# Shaping a nanobody against a Rap1a immunity protein domain

The nanobody covers a patch of helices and adjoining loops on a Rap1a immunity protein domain-containing protein from Comamonadaceae. The surface mixes nonpolar side chains with charged groups and accessible backbone. All structures and binding outcomes here come from computation, not experiment.

Target sequence: MKLMFTIASAALLSAASLSFAAEPARFSKDEKALQKAVSDTEMCFHLAGEFNGDGSARDKEINRMQRKHCNKAGQQLLQKAYRANPQDARLYPAVLMLNSLTTEFLPKAEVARLCAASKTELVCP

Starting nanobody: QLQLVESGGGLVQAGGSMRLSCAASRNIIDYAVGWHRQAPGKQRELVAKIMGALTFYADSVKGRFTISRDNTKNTVYLQMNSLKVEDTAVYYCAAQDLDDFDQYWGQGTQVTVSS

Predicted starting complex, target first:
Amino acid sequence: MKLMFTIASAALLSAASLSFAAEPARFSKDEKALQKAVSDTEMCFHLAGEFNGDGSARDKEINRMQRKHCNKAGQQLLQKAYRANPQDARLYPAVLMLNSLTTEFLPKAEVARLCAASKTELVCP
Amino acid sequence: QLQLVESGGGLVQAGGSMRLSCAASRNIIDYAVGWHRQAPGKQRELVAKIMGALTFYADSVKGRFTISRDNTKNTVYLQMNSLKVEDTAVYYCAAQDLDDFDQYWGQGTQVTVSS
């Protein structure tokens, strides 16, 4: 007797689940402080050095936003979260941005690992 | 309080190369450091920025200019290759402290590209 016992049904279910869970960086309701730390760090990175030096309304707005988003407590929380779970790829773009905003707390090999896993062009050589 | 001094500017023929230096009066590891340029009658524009190991370039200079930093000398460089007449400007070194966001500017150095 041949046959043919297919296990196709089980495979379909698992693929759908995994795909859906891999959507852009999602944070649970328990992770509001981490979500804010990520967002603030990304904004801080984009604002750094963007002034024109002319004292314009734009320069003043950039400085105001830097004071709002470039906060050390959030940056420390992001570092701590990364060290607790270095495989949490949701954090990789923000961690790479934080590395450039500070004294480069990541070894070069770790930067390369995060860049290989992340598709973020702005922070990867 | 931080003082920035540019050097290396001058006259160069189109297609030539030039390296600018920005010497800082103290350690600049916690600064976003950039080169800006201003041609007569135009607004100052960011040309290149270095922050940690990461670099950023304006589209008009990408592939021709390279920013780098030597932290042991408190110096940031701008290597300019394949220079064009359109690159003629006063080049300014600027730094922003990433802790308190204060801005510091050098006096500028003239780069003139002749055809």
């Amino acid at each position: 007797m041949k046959l043919m016992f297919t296990i196709a049904s089980a495979a379909l279910l698992s693929a759908a689940s995994l795909s859906f869970a891999a959507e852009p960086a999602r944070f649970s309701k328990d992770e509001k402080a981490l979500q804010k730390a990520v967002s603030d760090t990304e904004m801080c990175f984009h604002l750094a050095g963007e002034f024109n030096g002319d004292g314009s309304a734009r320069d003043k707005e950039i400085n105001r936003m830097q004071r709002k988003h470039c906060n050390k407590a959030g940056q420390q929380l992001l570092q701590k979260a990364y060290r607790a779970n270095p495989q949490d790829a949701r954090l990789y773009p923000a961690v790479l941005m934080l590395n450039s905003l500070t004294t480069e707390f990541l070894p070069k090999a770790e930067v390369a690992r995060l860049c290989a896993a992340s598709k973020t062009e702005l922070v990867c050589p | 309080q931080l003082q920035l001094v540019e050097s290396g500017g001058g006259l160069v023929q189109a297609g030539g190369s030039m390296r600018l230096s920005c010497a800082a009066s103290r350690n600049i590891i916690d600064y976003a450091v950039g080169w800006h340029r201003q041609a007569p009658g135009k607004q100052r524009e960011l040309v290149a920025k270095i922050m940690g190991a990461l670099t950023f370039y304006a589209d008009s200079v990408k592939g021709r200019f390279t920013i780098s930093r030597d932290n042991t000398k408190n110096t940031v460089y701008l290597q300019m290759n394949s220079l064009k007449v359109e690159d003629t400007a006063v080049y300014y070194c600027a730094a922003q402290d990433l802790d308190d966001f204060d801005q510091y500017w050098g006096q500028g150095t003239q780069v003139t590209v002749s055809s």

Numbering is sequential along each chain, not by an antibody scheme. Residues belong to the nanobody unless identified as the target's.

## CDR1, CDR3 and the CDR2 turn

Trial 1 applies D30S/D100N to the starting design, where D30 grazes target T102 and T103 and the backbone of D100 hydrogen-bonds to target R67. The variant is expected to bind about equally well and is not kept. S30 has no lasting contact and N100 only brushes target R67, suggesting that these negative charges matter little.

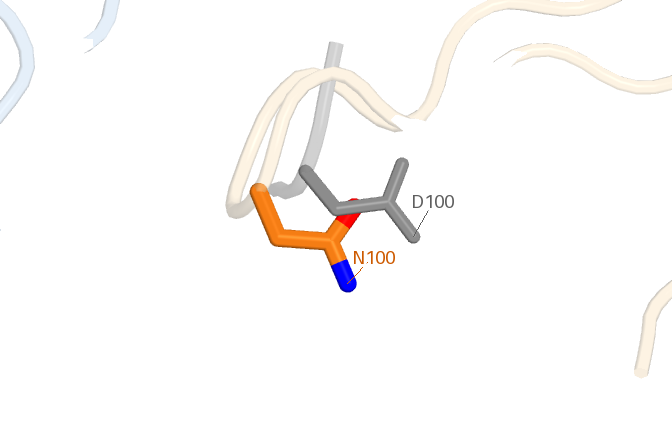
D100N, with no target residue near enough to draw; close-ups show old side chains in gray, new ones in orange and target residues in blue. Each close-up shows one of several predicted models, with close polar atoms joined by dashes; the text goes by what most predictions agree on, which may be fewer bonds.

Trial 2 is A53G/L98M. A53 lightly touches target E104, while L98 rests on target L101. This is expected to be a stronger binder and becomes the best design so far. The G53 backbone hydrogen-bonds to target E104, and M98 meets target A48. Glycine's backbone freedom or methionine's flexible reach could be responsible.

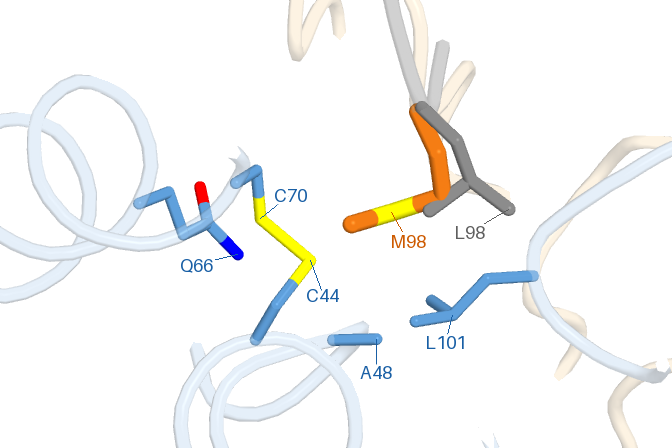
L98M with target C44, A48, Q66, C70 and L101.

Trial 3 makes G52S/G53P/F101L. G52 skims target S100 and E104, G53 bonds to target E104, and F101 lies against target Q66, R67 and C70. A weaker binder is expected. The new leucine keeps phenylalanine's partners and the S52 backbone bonds to target S100, but the nanobody shifts and position 53 loses its hydrogen bond. Proline may constrain the turn too much.

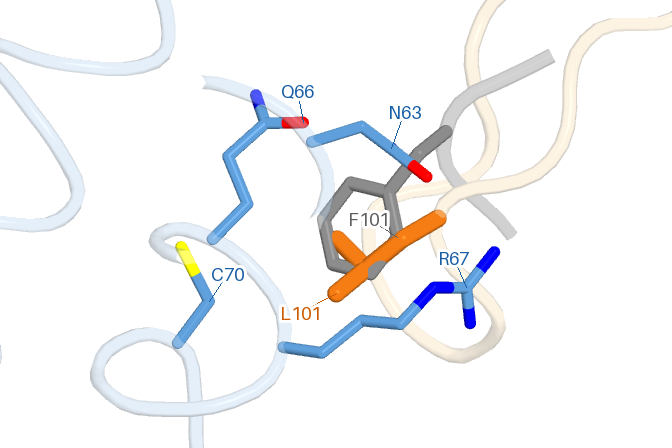
F101L with target N63, Q66, R67 and C70.

## CDR2 against the target helices

In trial 4, K49R/M51P/F101S replaces F101 again, along with K49, which bonds to the backbone of target F45 and A48 and forms a salt bridge with target E50. M51 nestles among target F45, A48, S100 and L101. The result is expected to be a much weaker binder, with no reliable placement on the target. Proline could distort the strand, though any of these mutations might be responsible.

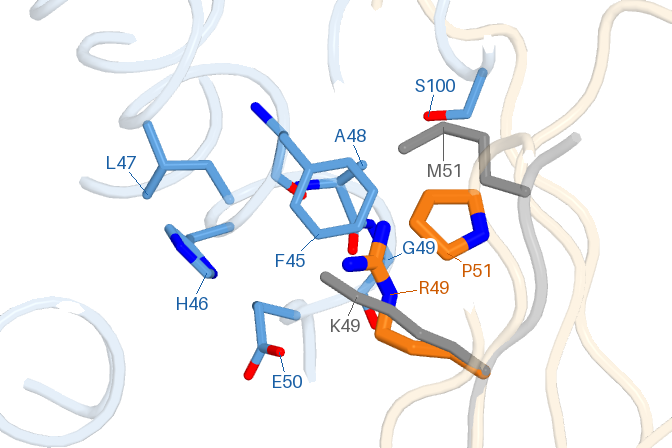
K49R/M51P laid onto the earlier pose, near target F45, A48, E50 and S100.

Trial 5, D30N/M51E/Q103L, changes the loosely engaged D30, the well-packed M51, and Q103, which leans on target F51. Predicted binding is essentially unchanged, so the trial 2 design stays. In a shifted pose, E51 makes only glancing contacts, N30 hydrogen-bonds to target K72, and L103 meets target G53. The new contacts may offset the lost methionine packing.

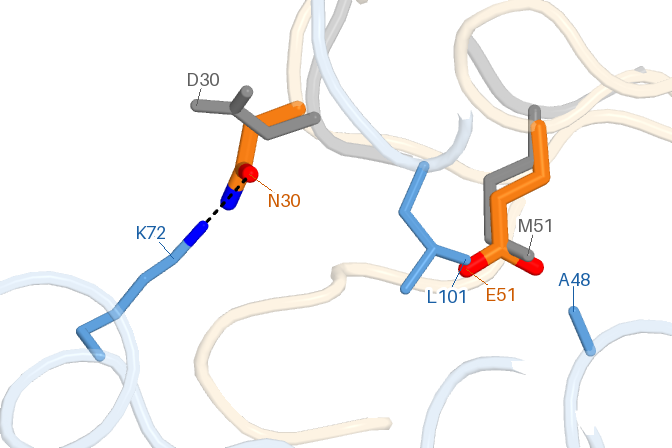
M51E/D30N with target A48, K72 and L101, the old binder laid onto the new pose.

Trial 6 introduces G53K/F56L/A94T. G53 has its bond to target E104, F56 has no regular partner, and A94 grazes target F51. The variant is expected to be a weaker binder. K53 lies against target E104 without the backbone bond, and the nanobody moves, parting M51 from target F45. A complementary charge apparently does not make up for the rearrangement.

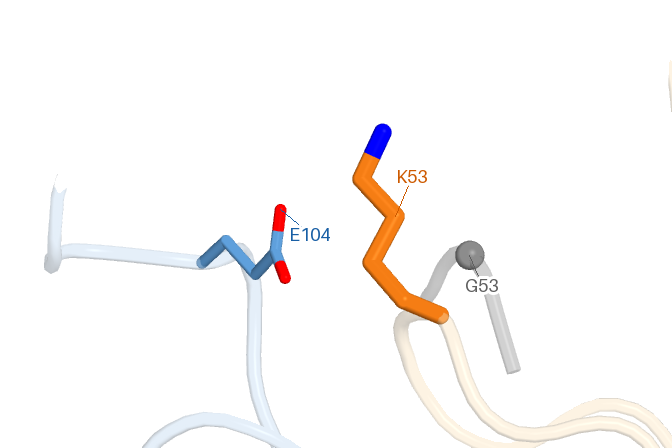
G53K beside target E104, the old binder laid onto the new pose.

Trial 7 is L54V/A94V/D100S. L54 sits among target F45, L96, S100 and C124, whereas A94 and D100 only brush target F51 and R67, respectively. A far weaker binder is expected, and no convincing complex emerges. Valine may be too short for leucine's pocket, although that mutation is not tested alone.

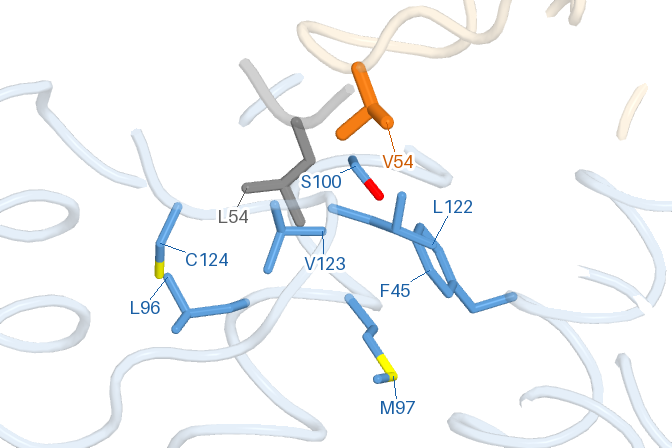
L54V with target F45, L96, S100, L122 and C124.

## The target's F51 loop and C-terminal stretch

Trial 8 brings T55A/F56H/Q96W. T55 pairs backbone to backbone with target V123, and F56 lacks a steady contact. Q96 touches target F51 and hydrogen-bonds to target Q66 and the target G49 backbone. Expected to be a stronger binder, this becomes the best design so far. W96 covers target A48, G49 and F51, H56 engages target F45, E121 and L122, and A55 preserves the backbone pairing. Either new ring could help, and tryptophan's flat face plausibly suits the small residues beneath it.

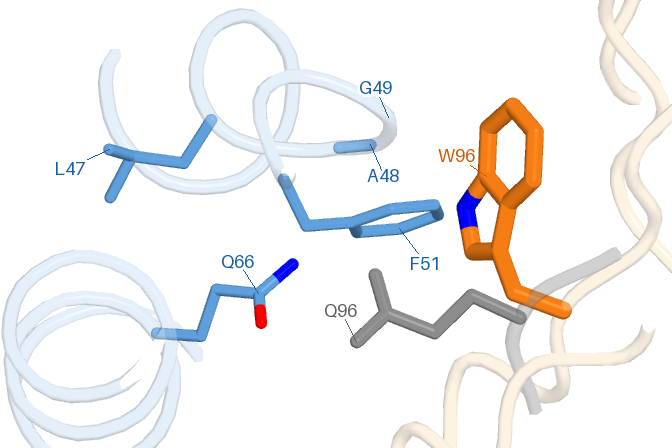
Q96W with target L47, A48, G49, F51 and Q66.

Trial 9 tries G53A/A55P/Q103Y. G53 now skims target E104, V123 and P125, A55 pairs with target V123, and Q103 contacts target F51. This is expected to be a much weaker binder. The pose shifts, with A53 bonding to target S100 and T102 and Y103 to target D59 and N63. However, framework H36 and R44 lose their bonds to the target's F51 loop, and P55 disengages. Proline has no amide hydrogen, which may explain the broken backbone pairing.

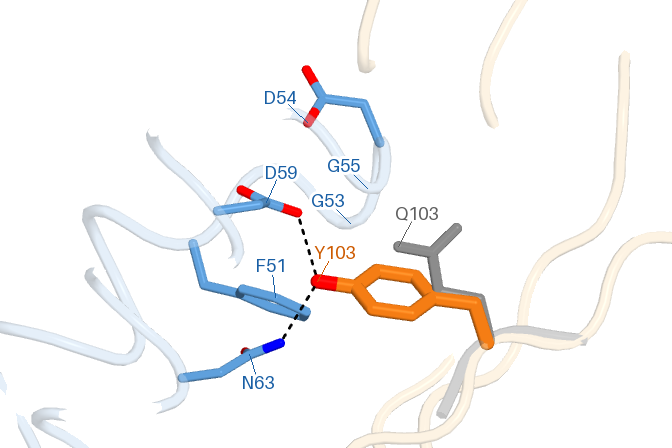
Q103Y with target F51, G53, G55, D59 and N63, the old binder laid onto the new pose.

Trial 10 is H56Y/M98L/Q103F. H56 contacts target F45, E121 and L122, M98 spans target A48 and L101, and Q103 touches target F51. The prediction is a weaker binder. Y56 adds target H46 and F103 adds target G49, but L98 misses target A48, and framework bonds to target F51 and N52 disappear. Those losses may outweigh the extra aromatic packing.

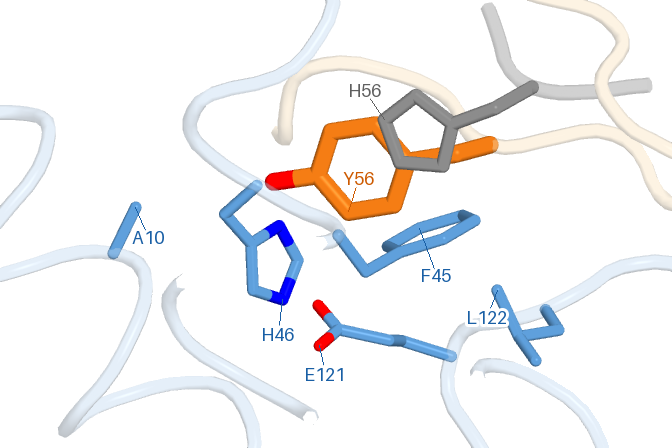
H56Y with target F45, H46, E121 and L122.

In trial 11, M51H/W96F replaces the methionine among target F45, A48, S100 and L101 and the tryptophan over target A48, G49 and F51. The pair is expected to give a weaker binder. H51 hydrogen-bonds to target S100 but gives up target F45 and A48, while F96 loses target G49. Reduced nonpolar coverage is a likely cause.

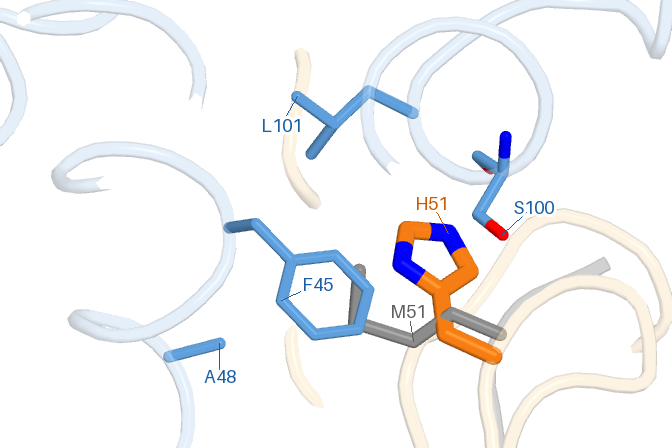
M51H with target F45, A48, S100 and L101.

Trial 12, A55T/Q103F, alters the backbone partner of target V123 and the glutamine on target F51. A much weaker binder is expected, with no dependable pose. Both new residues have appeared separately in bound complexes, so the contacts do not explain this result.

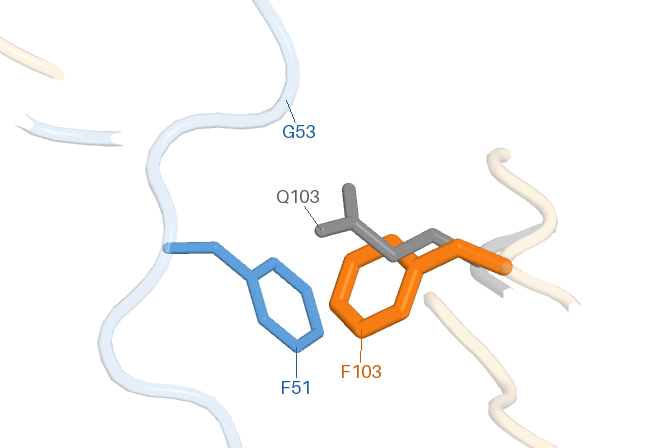
Q103F laid onto the earlier pose, near target F51 and G53.

Trial 13 makes W96Q/Q103V. Both old residues touch target F51, and W96 also covers target A48 and G49. The variant is expected to be a weaker binder. Q96 regains its bond to target Q66 and V103 stays on target F51, but the pose moves and H36 and R44 lose their loop bonds. Tryptophan may help seat the framework against this loop.

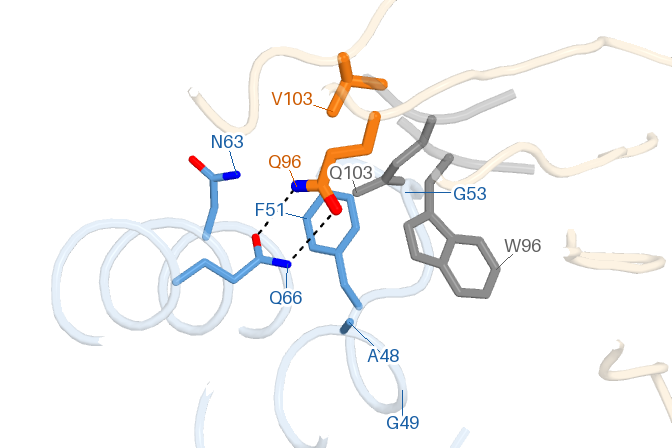
W96Q/Q103V with target A48, G49, F51 and Q66.

## The CDR2 tip and the base of CDR3

Trial 14 is G52R/Y57F/Q103Y. G52 only grazes target S100 and E104, Y57 rests on target V123, and Q103 on target F51. This is expected to be a stronger binder and is carried forward as the best design so far. R52 lies along target S100 and E104 and bonds to the target T102 backbone. Y103 covers target G49 and F51 and bonds to that glycine's backbone, while F57 keeps target V123. Packing combined with hydrogen bonding probably helps, as may arginine's charge beside a glutamate. Q103Y also appeared in trial 9, so it is no guarantee by itself.

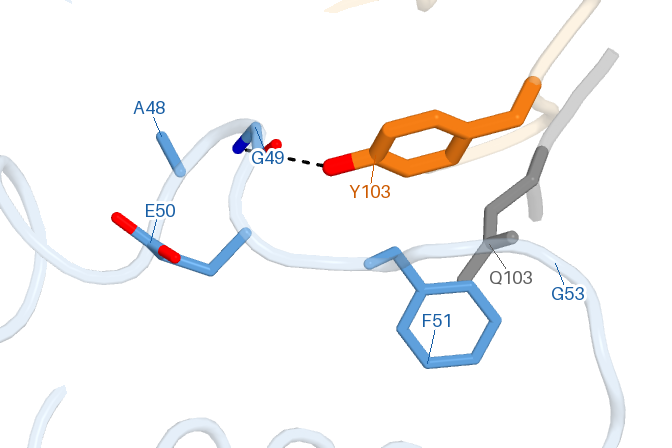
Q103Y with target A48, G49, E50, F51 and G53.

Trial 15 introduces R52K/G53I/Y103W. R52 and Y103 bond to target T102 and G49, respectively, and G53 skims target V123, C124 and P125. The result is expected to be a far weaker binder. K52 and W103 retain the packing but lose those hydrogen bonds, and I53 presses on target P125. Either the missing bonds or a branched residue in the turn could be costly.

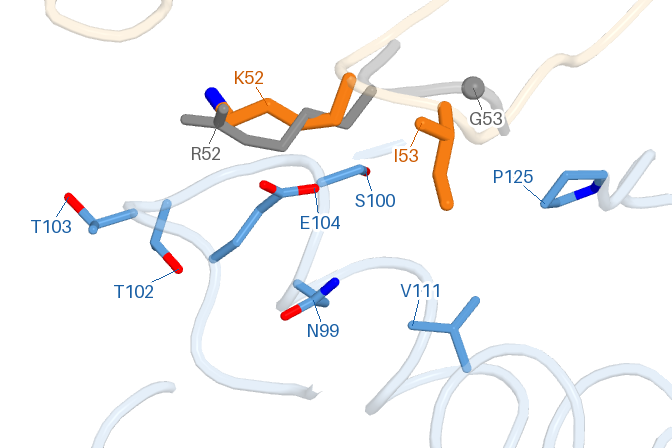
R52K/G53I with target S100, T102, E104 and P125.

Trial 16 tries G53W/A55L/W96Y. G53 sits by the target's C terminus, A55 bonds to and rests against target V123, and W96 covers target A48 and G49. A much weaker binder is predicted, and no trustworthy pose is found. Added bulk at positions 53 and 55 may crowd the end of the target chain.

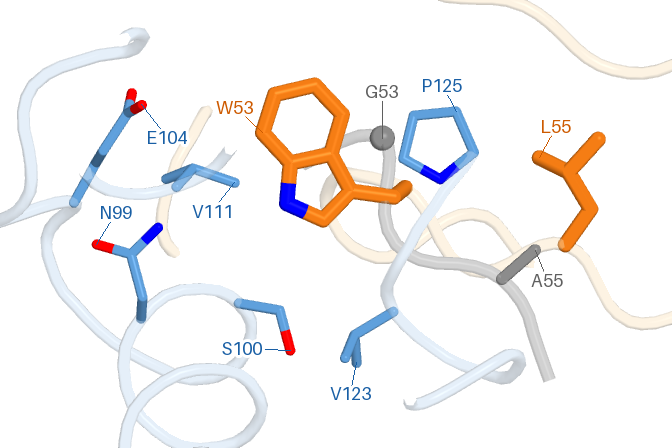
G53W/A55L with target S100, E104, V123 and P125.

In trial 17, A55P/H56L replaces the alanine paired with target V123 and the histidine now against target F45 and H46. This is expected to be a much weaker binder, lacking any well-defined placement. As in trial 9, proline may disrupt the backbone pairing, and removing the histidine ring could add to the cost.

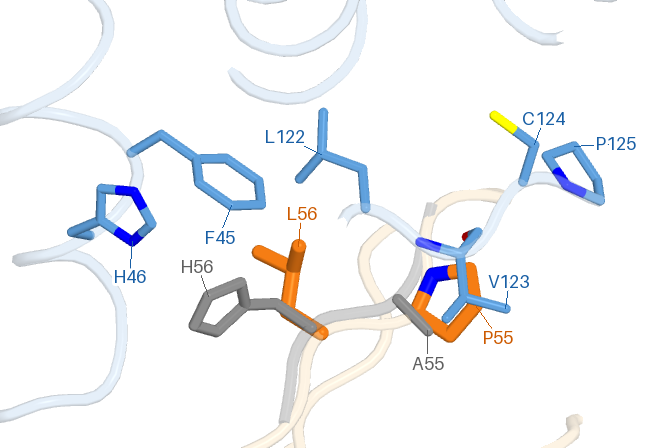
A55P/H56L laid onto the earlier pose, near target F45, H46, L122 and V123.

Trial 18 is R52T/Y103V. R52 engages target S100, T102 and E104, and Y103 engages target G49 and F51. The variant is expected to be a weaker binder. T52 bonds to the backbone of target N99, S100 and T102 but misses target E104. V103 keeps only target F51, and L54 leaves target F45. The added hydrogen bonds apparently cannot replace the lost contacts.

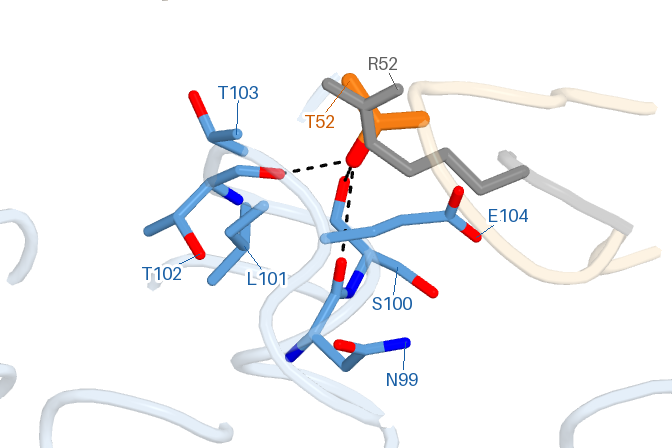
R52T with target N99, S100, T102 and E104.

## The whole interface

The overall best is the trial 14 design, which carries G52R/A53G/T55A/F56H/Y57F/Q96W/L98M/Q103Y and is expected to be a much stronger binder than the start. Its interface is predicted with confidence.

Final nanobody: QLQLVESGGGLVQAGGSMRLSCAASRNIIDYAVGWHRQAPGKQRELVAKIMRGLAHFADSVKGRFTISRDNTKNTVYLQMNSLKVEDTAVYYCAAWDMDDFDYYWGQGTQVTVSS

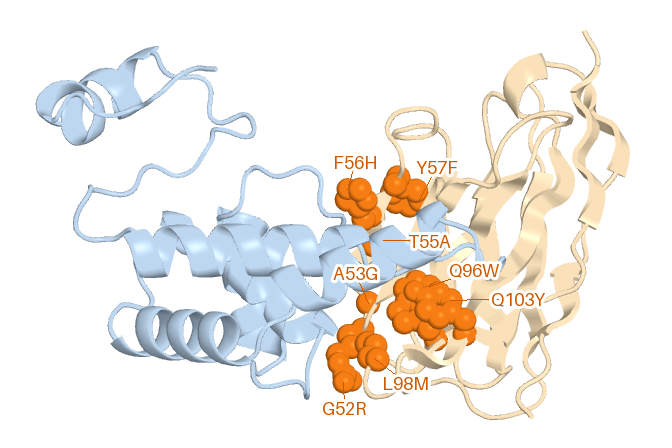
The final complex, with the target pale blue, the binder pale orange and side chains that differ from the start as orange spheres.

Because the mutations came in groups, preferences at single positions are inferences. In CDR2, the predictions favor nonpolar M51 and L54 against target F45 and S100, with K49 bonding to nearby target backbone and H56 against target F45 and H46. They also favor a long hydrogen-bond donor, arginine, at 52, glycine at 53, and a small alanine at 55 that pairs with target V123, with F57 alongside.

Around target A48 to N52, the predictions favor a broad tryptophan at 96, a flexible methionine at 98 and a tyrosine at 103 that both packs and hydrogen-bonds, supported by framework H36, R44, L46 and W105. They disfavor variants with proline in CDR2, bulk at 53 or 55, or smaller side chains at 54 or 96, and those that gain new contacts at the cost of the framework's hold on the target's F51 loop.